# A minibinder against a bacterial metallophosphoesterase

We start with a 64-residue minibinder that lays its second and third helices, and the loop between them, against a bacterial metallophosphoesterase.

Here is the target: MNILAIADRKPSKSISRLITENNVDIICTLGDLEYFDIHELEDVKDIPKIGVYGNHCSGNYFEQLGIKNMHLQTFEYKGVIFGGFEGSLKYKESKYAKMYTQEEAVALMKDFPTVDVFLAHSPPFGINDEAGSTSHQGLIALKDYVENKKPKYFLHGHTYPTFENLVTKHEDTNIVYVFGDKIITI

And here is the starting binder: GYDLRDPEDRRALERLIEELEANPTSLTAVSVVELREGFEDFSGSMPEEDYRVNRILAWVLENR

Predicted structure:
């Protein structure tokens, strides 16, 4: 299965070209994309589009673009189970931003089932996060989930790990950082 | 672009957003909503907040 993952930055090529060149089976958006970065998705109708909002995603464009919201949901496609969690650690008061305290995220994720591919905006706490920044510190709930439920793949954006410091695996889980677009073959 | 920490820029940008909301196009309508929400959500707690707003604005102005 070929996944086109998109996060935080406009894709490097048109989405139709990325689909055709890579035989994409499913599109996964991981947040902090503006409508104009991905509005081409409105015309993509022959493959599933799933995603989670980021902390800056205040609009409701998922319905307009035909993207299934994966926040605390599961979705099975071609024998692969997907799930997700939106947003980031809370760093300000906001009526629009998708943000959670560590305690809120833990409570929400407590009984979330094991999936094959987990979609997140935020990294897990201590994995590709930025300890000195409240807005870029990872979520403890996601760290606990990865360690206890062991999804095969955990996709995330949000932070800015260097190539030298990038974590690509934690225990039994492949950690996949996305900035712009990435093809993931599973 | 606009400096959302500057009261004069905030007033000017709010007037522009009102004009854009009053004169919607099918292509820009969703982005104008995002622009209004980003404007209202500005706190100054992160440098990218005004960058985000100005990025949406630039696209809306080019495509209206």

The binder's second helix runs from target Tyr35 past Ser58 to the target loop carrying Lys92 and Tyr96. Its third helix faces target Glu34, Phe36, Asp37 and His56. All the structures and binding effects we discuss are computed predictions, and none is an experimental measurement.

Each candidate is built from, and compared with, the best design so far, which we call the parent. Mutations are always in the binder.

## Candidate 1: R52T, R55W

We begin on the third helix. Arg52 forms a salt bridge with target Glu34 and hydrogen-bonds to the His56 backbone, while Arg55 pairs with target Asp37 and rests on Phe36.

Benchmarked against the parent, this candidate ranks far lower for predicted binding. No reliable pose emerges. Losing the positive charges opposite an acidic patch is a plausible cause, though we cannot separate the mutations.

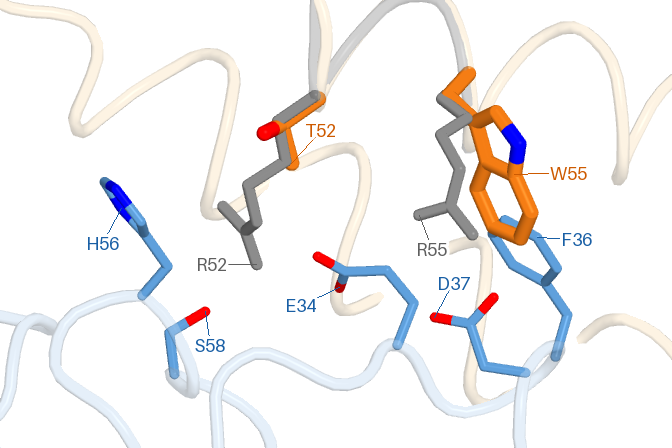
R52T and R55W laid onto the parent's pose, with old side chains gray, new ones orange, and target Glu34, Phe36, Asp37 and His56 blue. These views use one predicted model apiece and draw its polar contacts as dashes; the text goes by what most predictions agree on, which may be fewer bonds.

## Candidate 2: E34Q, S45A

Binder Glu34, on the second helix, touches target Tyr35 and sits near the like charge of target Glu34. Ser45, in the loop, grazes target Tyr91 and Lys92.

The modeled complex suggests essentially unchanged binding, so the parent stays. Gln34 hydrogen-bonds to target Glu34 and the backbones of Tyr35 and Ser58, and Ala45 rests on target Tyr91. These contacts look favorable and do not explain the tie.

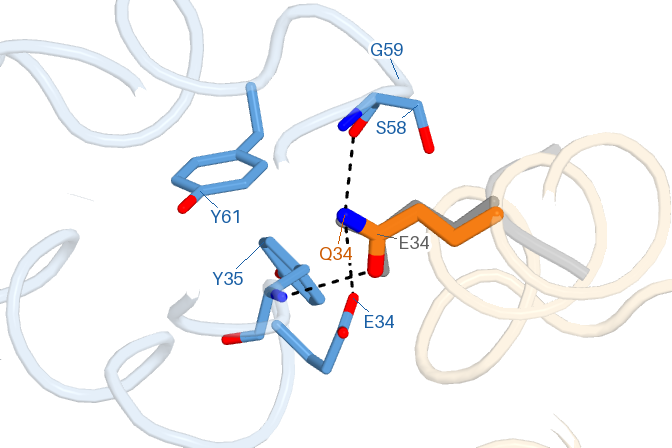
E34Q beside target Glu34, Tyr35 and Ser58.

## Candidate 3: E37R, S45D

Glu37, on the second helix, hydrogen-bonds to target Ser58 and the Gly59 backbone and lies against Tyr96. Ser45 skims target Tyr91 and Lys92.

The pair is predicted to leave the binder about as sticky as the parent, which we keep. Arg37 still contacts target Ser58 and Tyr96, and Asp45 meets target Tyr91. Perhaps another long, polar side chain can serve at 37 despite its reversed charge.

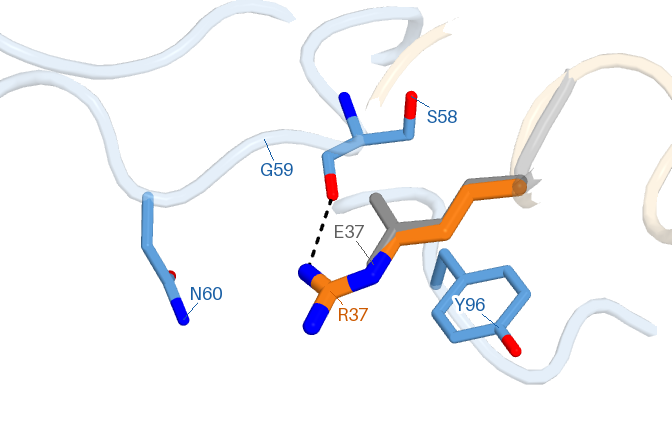
E37R beside target Ser58, Gly59 and Tyr96.

## Candidate 4: V30F, M46T, R52Y, I56Y

Val30, on the second helix, touches target Tyr35, and Met46, in the loop, touches target Tyr91 and Ser135. Arg52 and its helix neighbor Ile56 both meet target Glu34.

The predicted change in binding is a large decrease. The binder cannot be placed with confidence. The new rings may crowd the interface, and tyrosine cannot replace the salt bridge of Arg52.

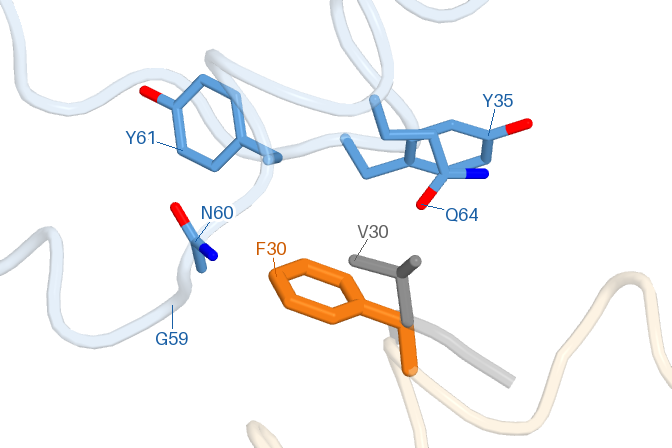
V30F beside target Tyr35, Tyr61 and Gln64.

## Candidate 5: E34I, I56M

Binder Glu34 hydrogen-bonds to the backbone of target Tyr35, and Ile56 leans on target Glu34.

Against the parent, the prediction comes out far worse, with no dependable pose. Isoleucine removes the like charge but has no side-chain hydrogen bonding to offer, which may matter here. Met56 could also be responsible.

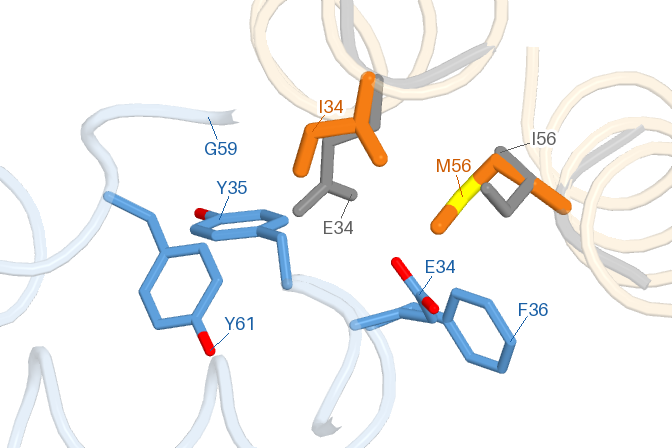
E34I and I56M laid onto the parent's pose, near target Glu34, Tyr35 and Phe36.

## Candidate 6: E37D, D41S, S45H, E49D

Asp41, on the second helix, and Glu49, on the third, both form salt bridges with target Lys92. Glu37 reaches target Ser58, and Ser45 brushes target Tyr91.

Set beside the parent, this candidate ranks much lower in computed binding. Its placement is uncertain, but shortening these acidic residues together may put their partners out of reach.

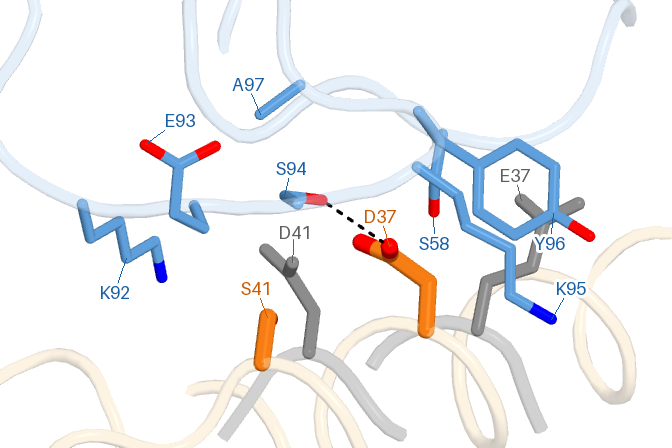
D41S and E37D near target Ser58, Lys92, Ser94 and Tyr96.

## Candidate 7: V30A, E34I, E49D, R55M

Binder Val30 and Glu34 both touch target Tyr35. Glu49 pairs with target Lys92, and Arg55 with target Asp37.

Modeling suggests that these mutations greatly loosen binding, and it finds no trustworthy arrangement. Reduced packing at 30, lost polarity at 34 and lost charge at 55 are all possible causes.

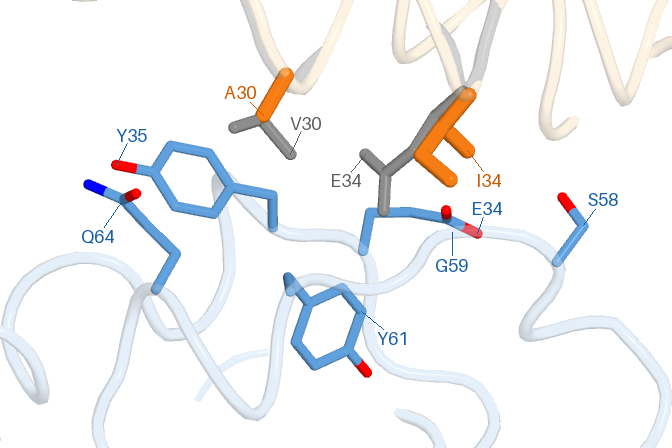
E34I and V30A laid onto the parent's pose, near target Glu34, Tyr35 and Tyr61.

## Candidate 8: V30E, E37D, D41E, R55M

Val30 rests on target Tyr35, Glu37 and Asp41 lie against target Tyr96, and Arg55 spans target Phe36 and Asp37.

This binder is predicted to be far less sticky than the parent. Without a credible pose, we can only suspect that resizing the acids misplaces their hydrogen bonds, or that the Arg55 salt bridge is missed.

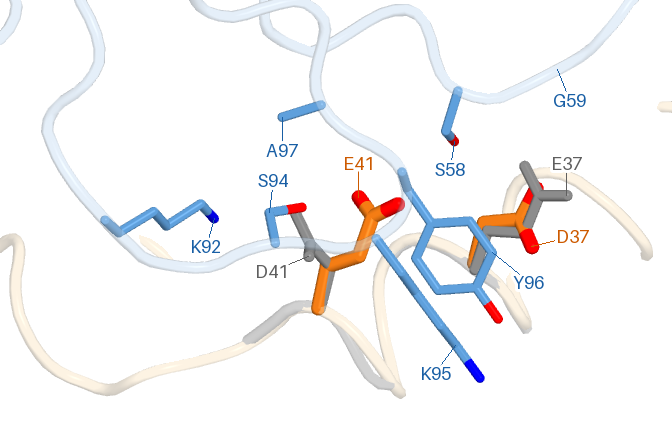
D41E and E37D laid onto the parent's pose, near target Ser58, Lys92 and Tyr96.

## Candidate 9: E34Q, G38A, M46Y, D50N

Binder Glu34 faces target Glu34, and Met46 touches target Tyr91 and Ser135. Gly38 and Asp50, on the second and third helices, make no lasting target contact.

The predicted change in binding is an increase, and this becomes the parent. Gln34 repeats its hydrogen bonds from candidate 2. Tyr46 lies against target Tyr91 and Lys92 and hydrogen-bonds to the Tyr91 backbone. Since E34Q brought no gain alongside S45A, Tyr46 is an attractive explanation, but nothing isolates it.

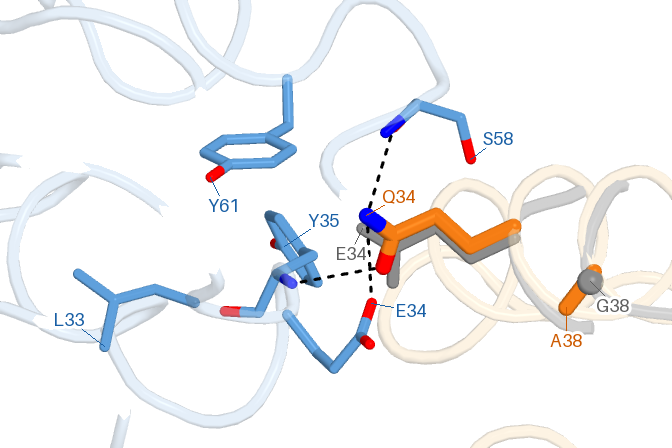
E34Q and G38A near target Glu34, Tyr35 and Ser58.

## Candidate 10: S43D, E49D

Ser43, in the loop, has no steady partner on the target, while Glu49 pairs with target Lys92.

Compared with the parent, the prediction is better, and we carry both mutations forward. Asp49 keeps the salt bridge, and Asp43 just reaches the same lysine. Binder Asp41 trades its salt bridge with that lysine for a hydrogen bond from its own backbone. Extra negative charge around the lysine may be what helps.

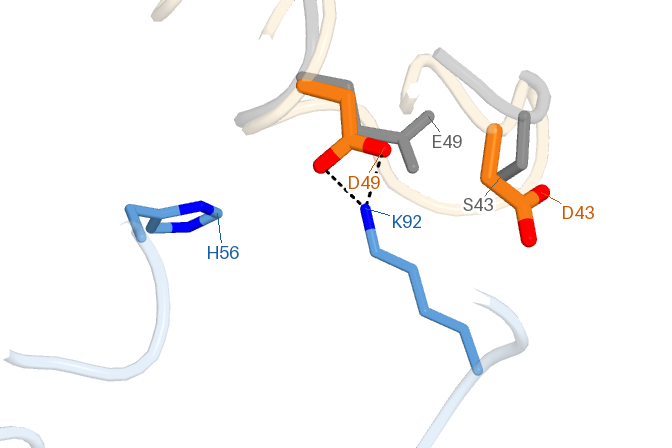
E49D and S43D near target His56 and Lys92.

## Candidate 11: V30I, Y46D

Val30 touches target Tyr35, and Tyr46 covers target Tyr91 and Lys92.

Benchmarked against the parent, this candidate ranks lower for predicted binding. Ile30 adds contact with target Gln64, but Asp46 only rests on target Tyr91, losing the hydrogen bond and the lysine contact. That loss probably outweighs the gains elsewhere.

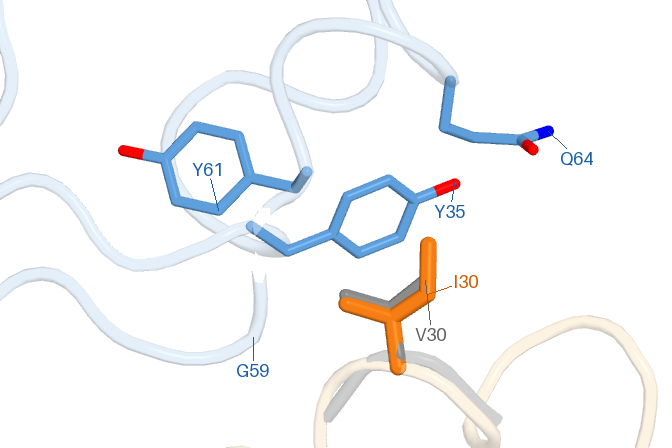
V30I beside target Tyr35, Tyr61 and Gln64.

## Candidate 12: E37I

In this parent, Glu37 lies against target Ser58 and Tyr96.

The modeled complex suggests that isoleucine loosens binding. It touches the same residues, but binder Asp41 loses contacts with target Ser94 and Lys95 while regaining its salt bridge. A branched, nonpolar side chain may subtly shift how the helix sits.

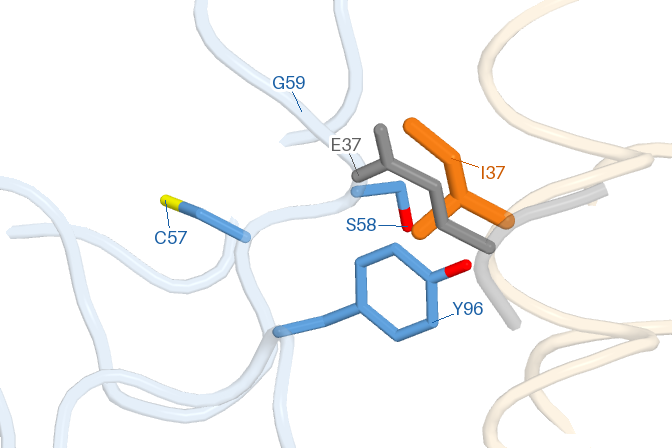
E37I beside target Ser58, Gly59 and Tyr96.

## Candidate 13: E37Q, Y46N, D49N, W59Y

Glu37 meets target Ser58 and Tyr96, Tyr46 and Asp49 both engage target Lys92, and Trp59, on the third helix, rests on target Phe36.

The mutations are predicted to make the binder much less sticky. Gln37 and Tyr59 keep their partners, whereas Asn46 and Asn49 lose steady contact. The likeliest cause is a weakened hold on target Tyr91 and Lys92.

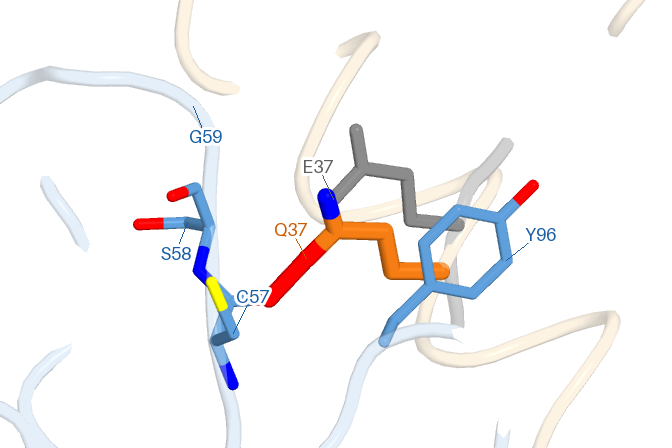
E37Q beside target Ser58, Gly59 and Tyr96.

## Candidate 14: Q34S

Gln34 hydrogen-bonds to target Glu34 and the backbones of Tyr35 and Ser58.

The computed change in binding is an increase, so Ser34 joins the parent. It gives up target Glu34 and Tyr35 and hydrogen-bonds to both the side chain and backbone of target Ser58. A short hydroxyl side chain may fit more snugly, with less flexibility to lose on binding.

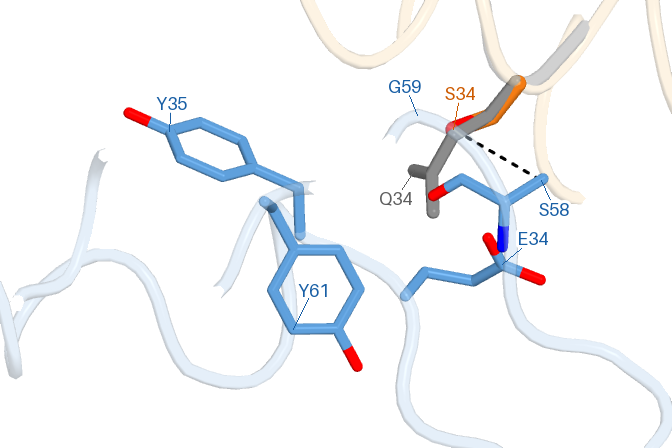
Q34S beside target Glu34, Tyr35 and Ser58.

## Candidate 15: S34F

We stay with Ser34, whose contacts all go to target Ser58.

Against the parent, phenylalanine is predicted to be far worse. The ring touches target Tyr35, Ser58 and Tyr61, but the serine's hydrogen bonds vanish, and binder Asp41 loses those to target Lys95 and Tyr96. Its bulk may be displacing the helix.

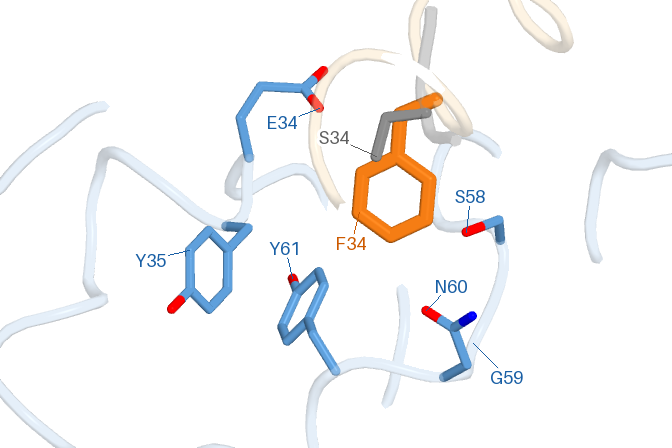
S34F beside target Tyr35, Ser58 and Tyr61.

## Candidate 16: S34A, E37D

Ser34 and Glu37 share target Ser58, and Glu37 also reaches target Gly59 and Tyr96.

This candidate ranks below the parent for predicted binding. Ala34 makes only glancing contact, binder Asp37 keeps only target Tyr96, and Asp41 loses its hydrogen bonds to the target backbone. Either shortened side chain could be responsible.

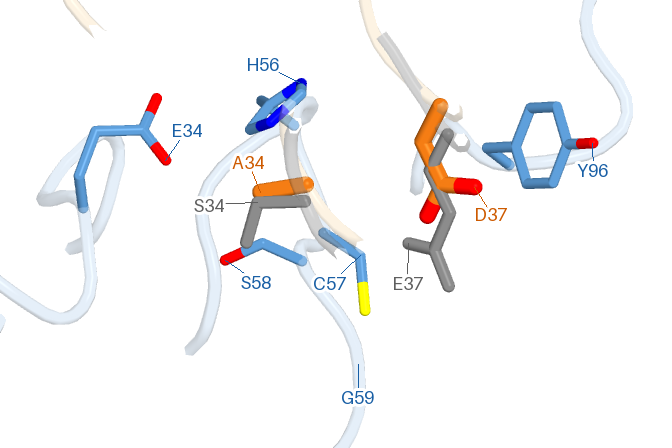
E37D and S34A near target Ser58, Gly59 and Tyr96.

## Candidate 17: E37Q, D43T, R52K, R55W

Glu37 contacts target Ser58, Gly59 and Tyr96, and Asp43 grazes target Lys92. Arg52 engages target Glu34, His56 and Ser58, while Arg55 pairs with target Asp37.

The modeled complex suggests much looser binding. Gln37 keeps its contacts, and Thr43 stays peripheral. Lys52 retains the salt bridge but loses target Ser58, and Trp55 lies across target Glu34, Phe36 and Asp37 without pairing charges. The lost arginines are plausible culprits, though neither is tested alone.

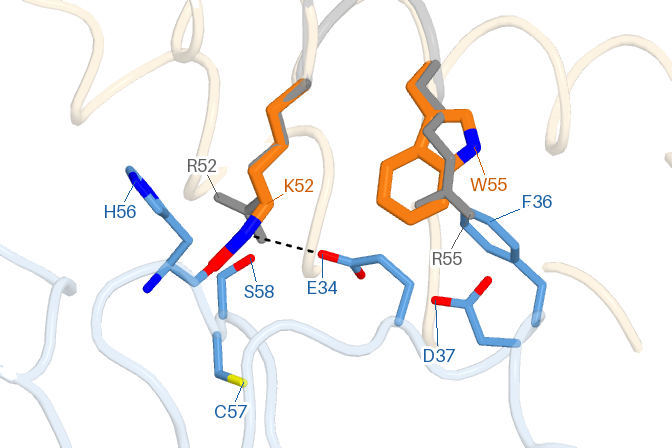
R52K and R55W near target Glu34, Phe36, Asp37 and His56.

## Candidate 18: D41M

Asp41 hydrogen-bonds to target Ser94 and the backbones of Lys95, Tyr96 and Ala97.

The predicted change in binding is a large decrease. Met41 touches target Tyr96 and Ala97, but only the hydrogen bond from its own backbone to target Lys92 survives. Nonpolar packing apparently cannot replace a carboxylate nested in this loop.

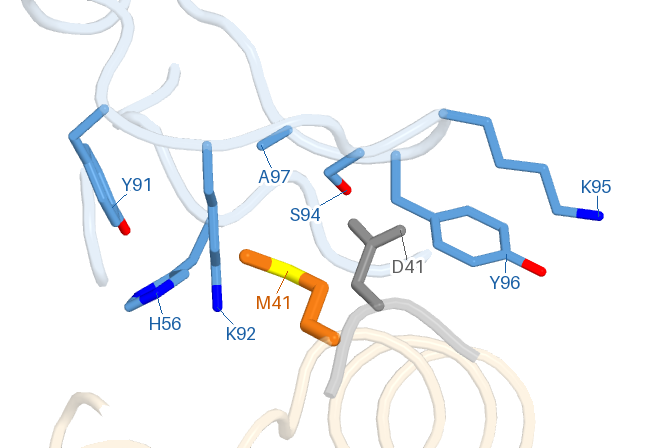
D41M beside target Ser94, Lys95, Tyr96 and Ala97.

## What this target wants

The best design is candidate 14, predicted to bind far better than the start. Relative to the start, it carries E34S, G38A, S43D, M46Y, E49D and D50N.

Here is its sequence: GYDLRDPEDRRALERLIEELEANPTSLTAVSVVSLREAFEDFDGSYPEDNYRVNRILAWVLENR

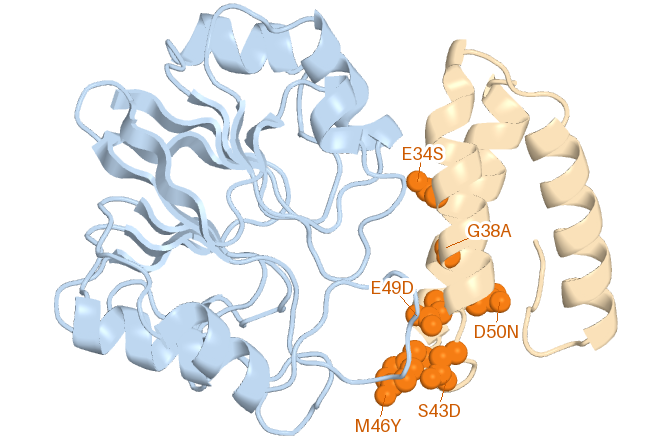
The final complex, with the target pale blue, the binder pale orange, and side chains that differ from the start as orange spheres.

Our clearest lessons come from single mutations on the binder's second helix. The predictions favor a small hydroxyl at 34 for target Ser58, a long polar side chain at 37 across target Ser58 and Tyr96, and aspartate at 41 for the target loop from Ser94 to Ala97. They disfavor the hydrophobic replacements tried at all three positions, even when these touch new residues.

The remaining advice rests on combined mutations and is less certain. The predictions favor tyrosine at 46 against target Tyr91, acids at 43 and 49 around target Lys92, and arginines at 52 and 55 opposite target Glu34 and Asp37. Binder Val30, Ile56 and Trp59 supply nonpolar contact with target Tyr35 and Phe36. Above all, the predictions argue against trading well-placed hydrogen bonds and charge pairs for bulk.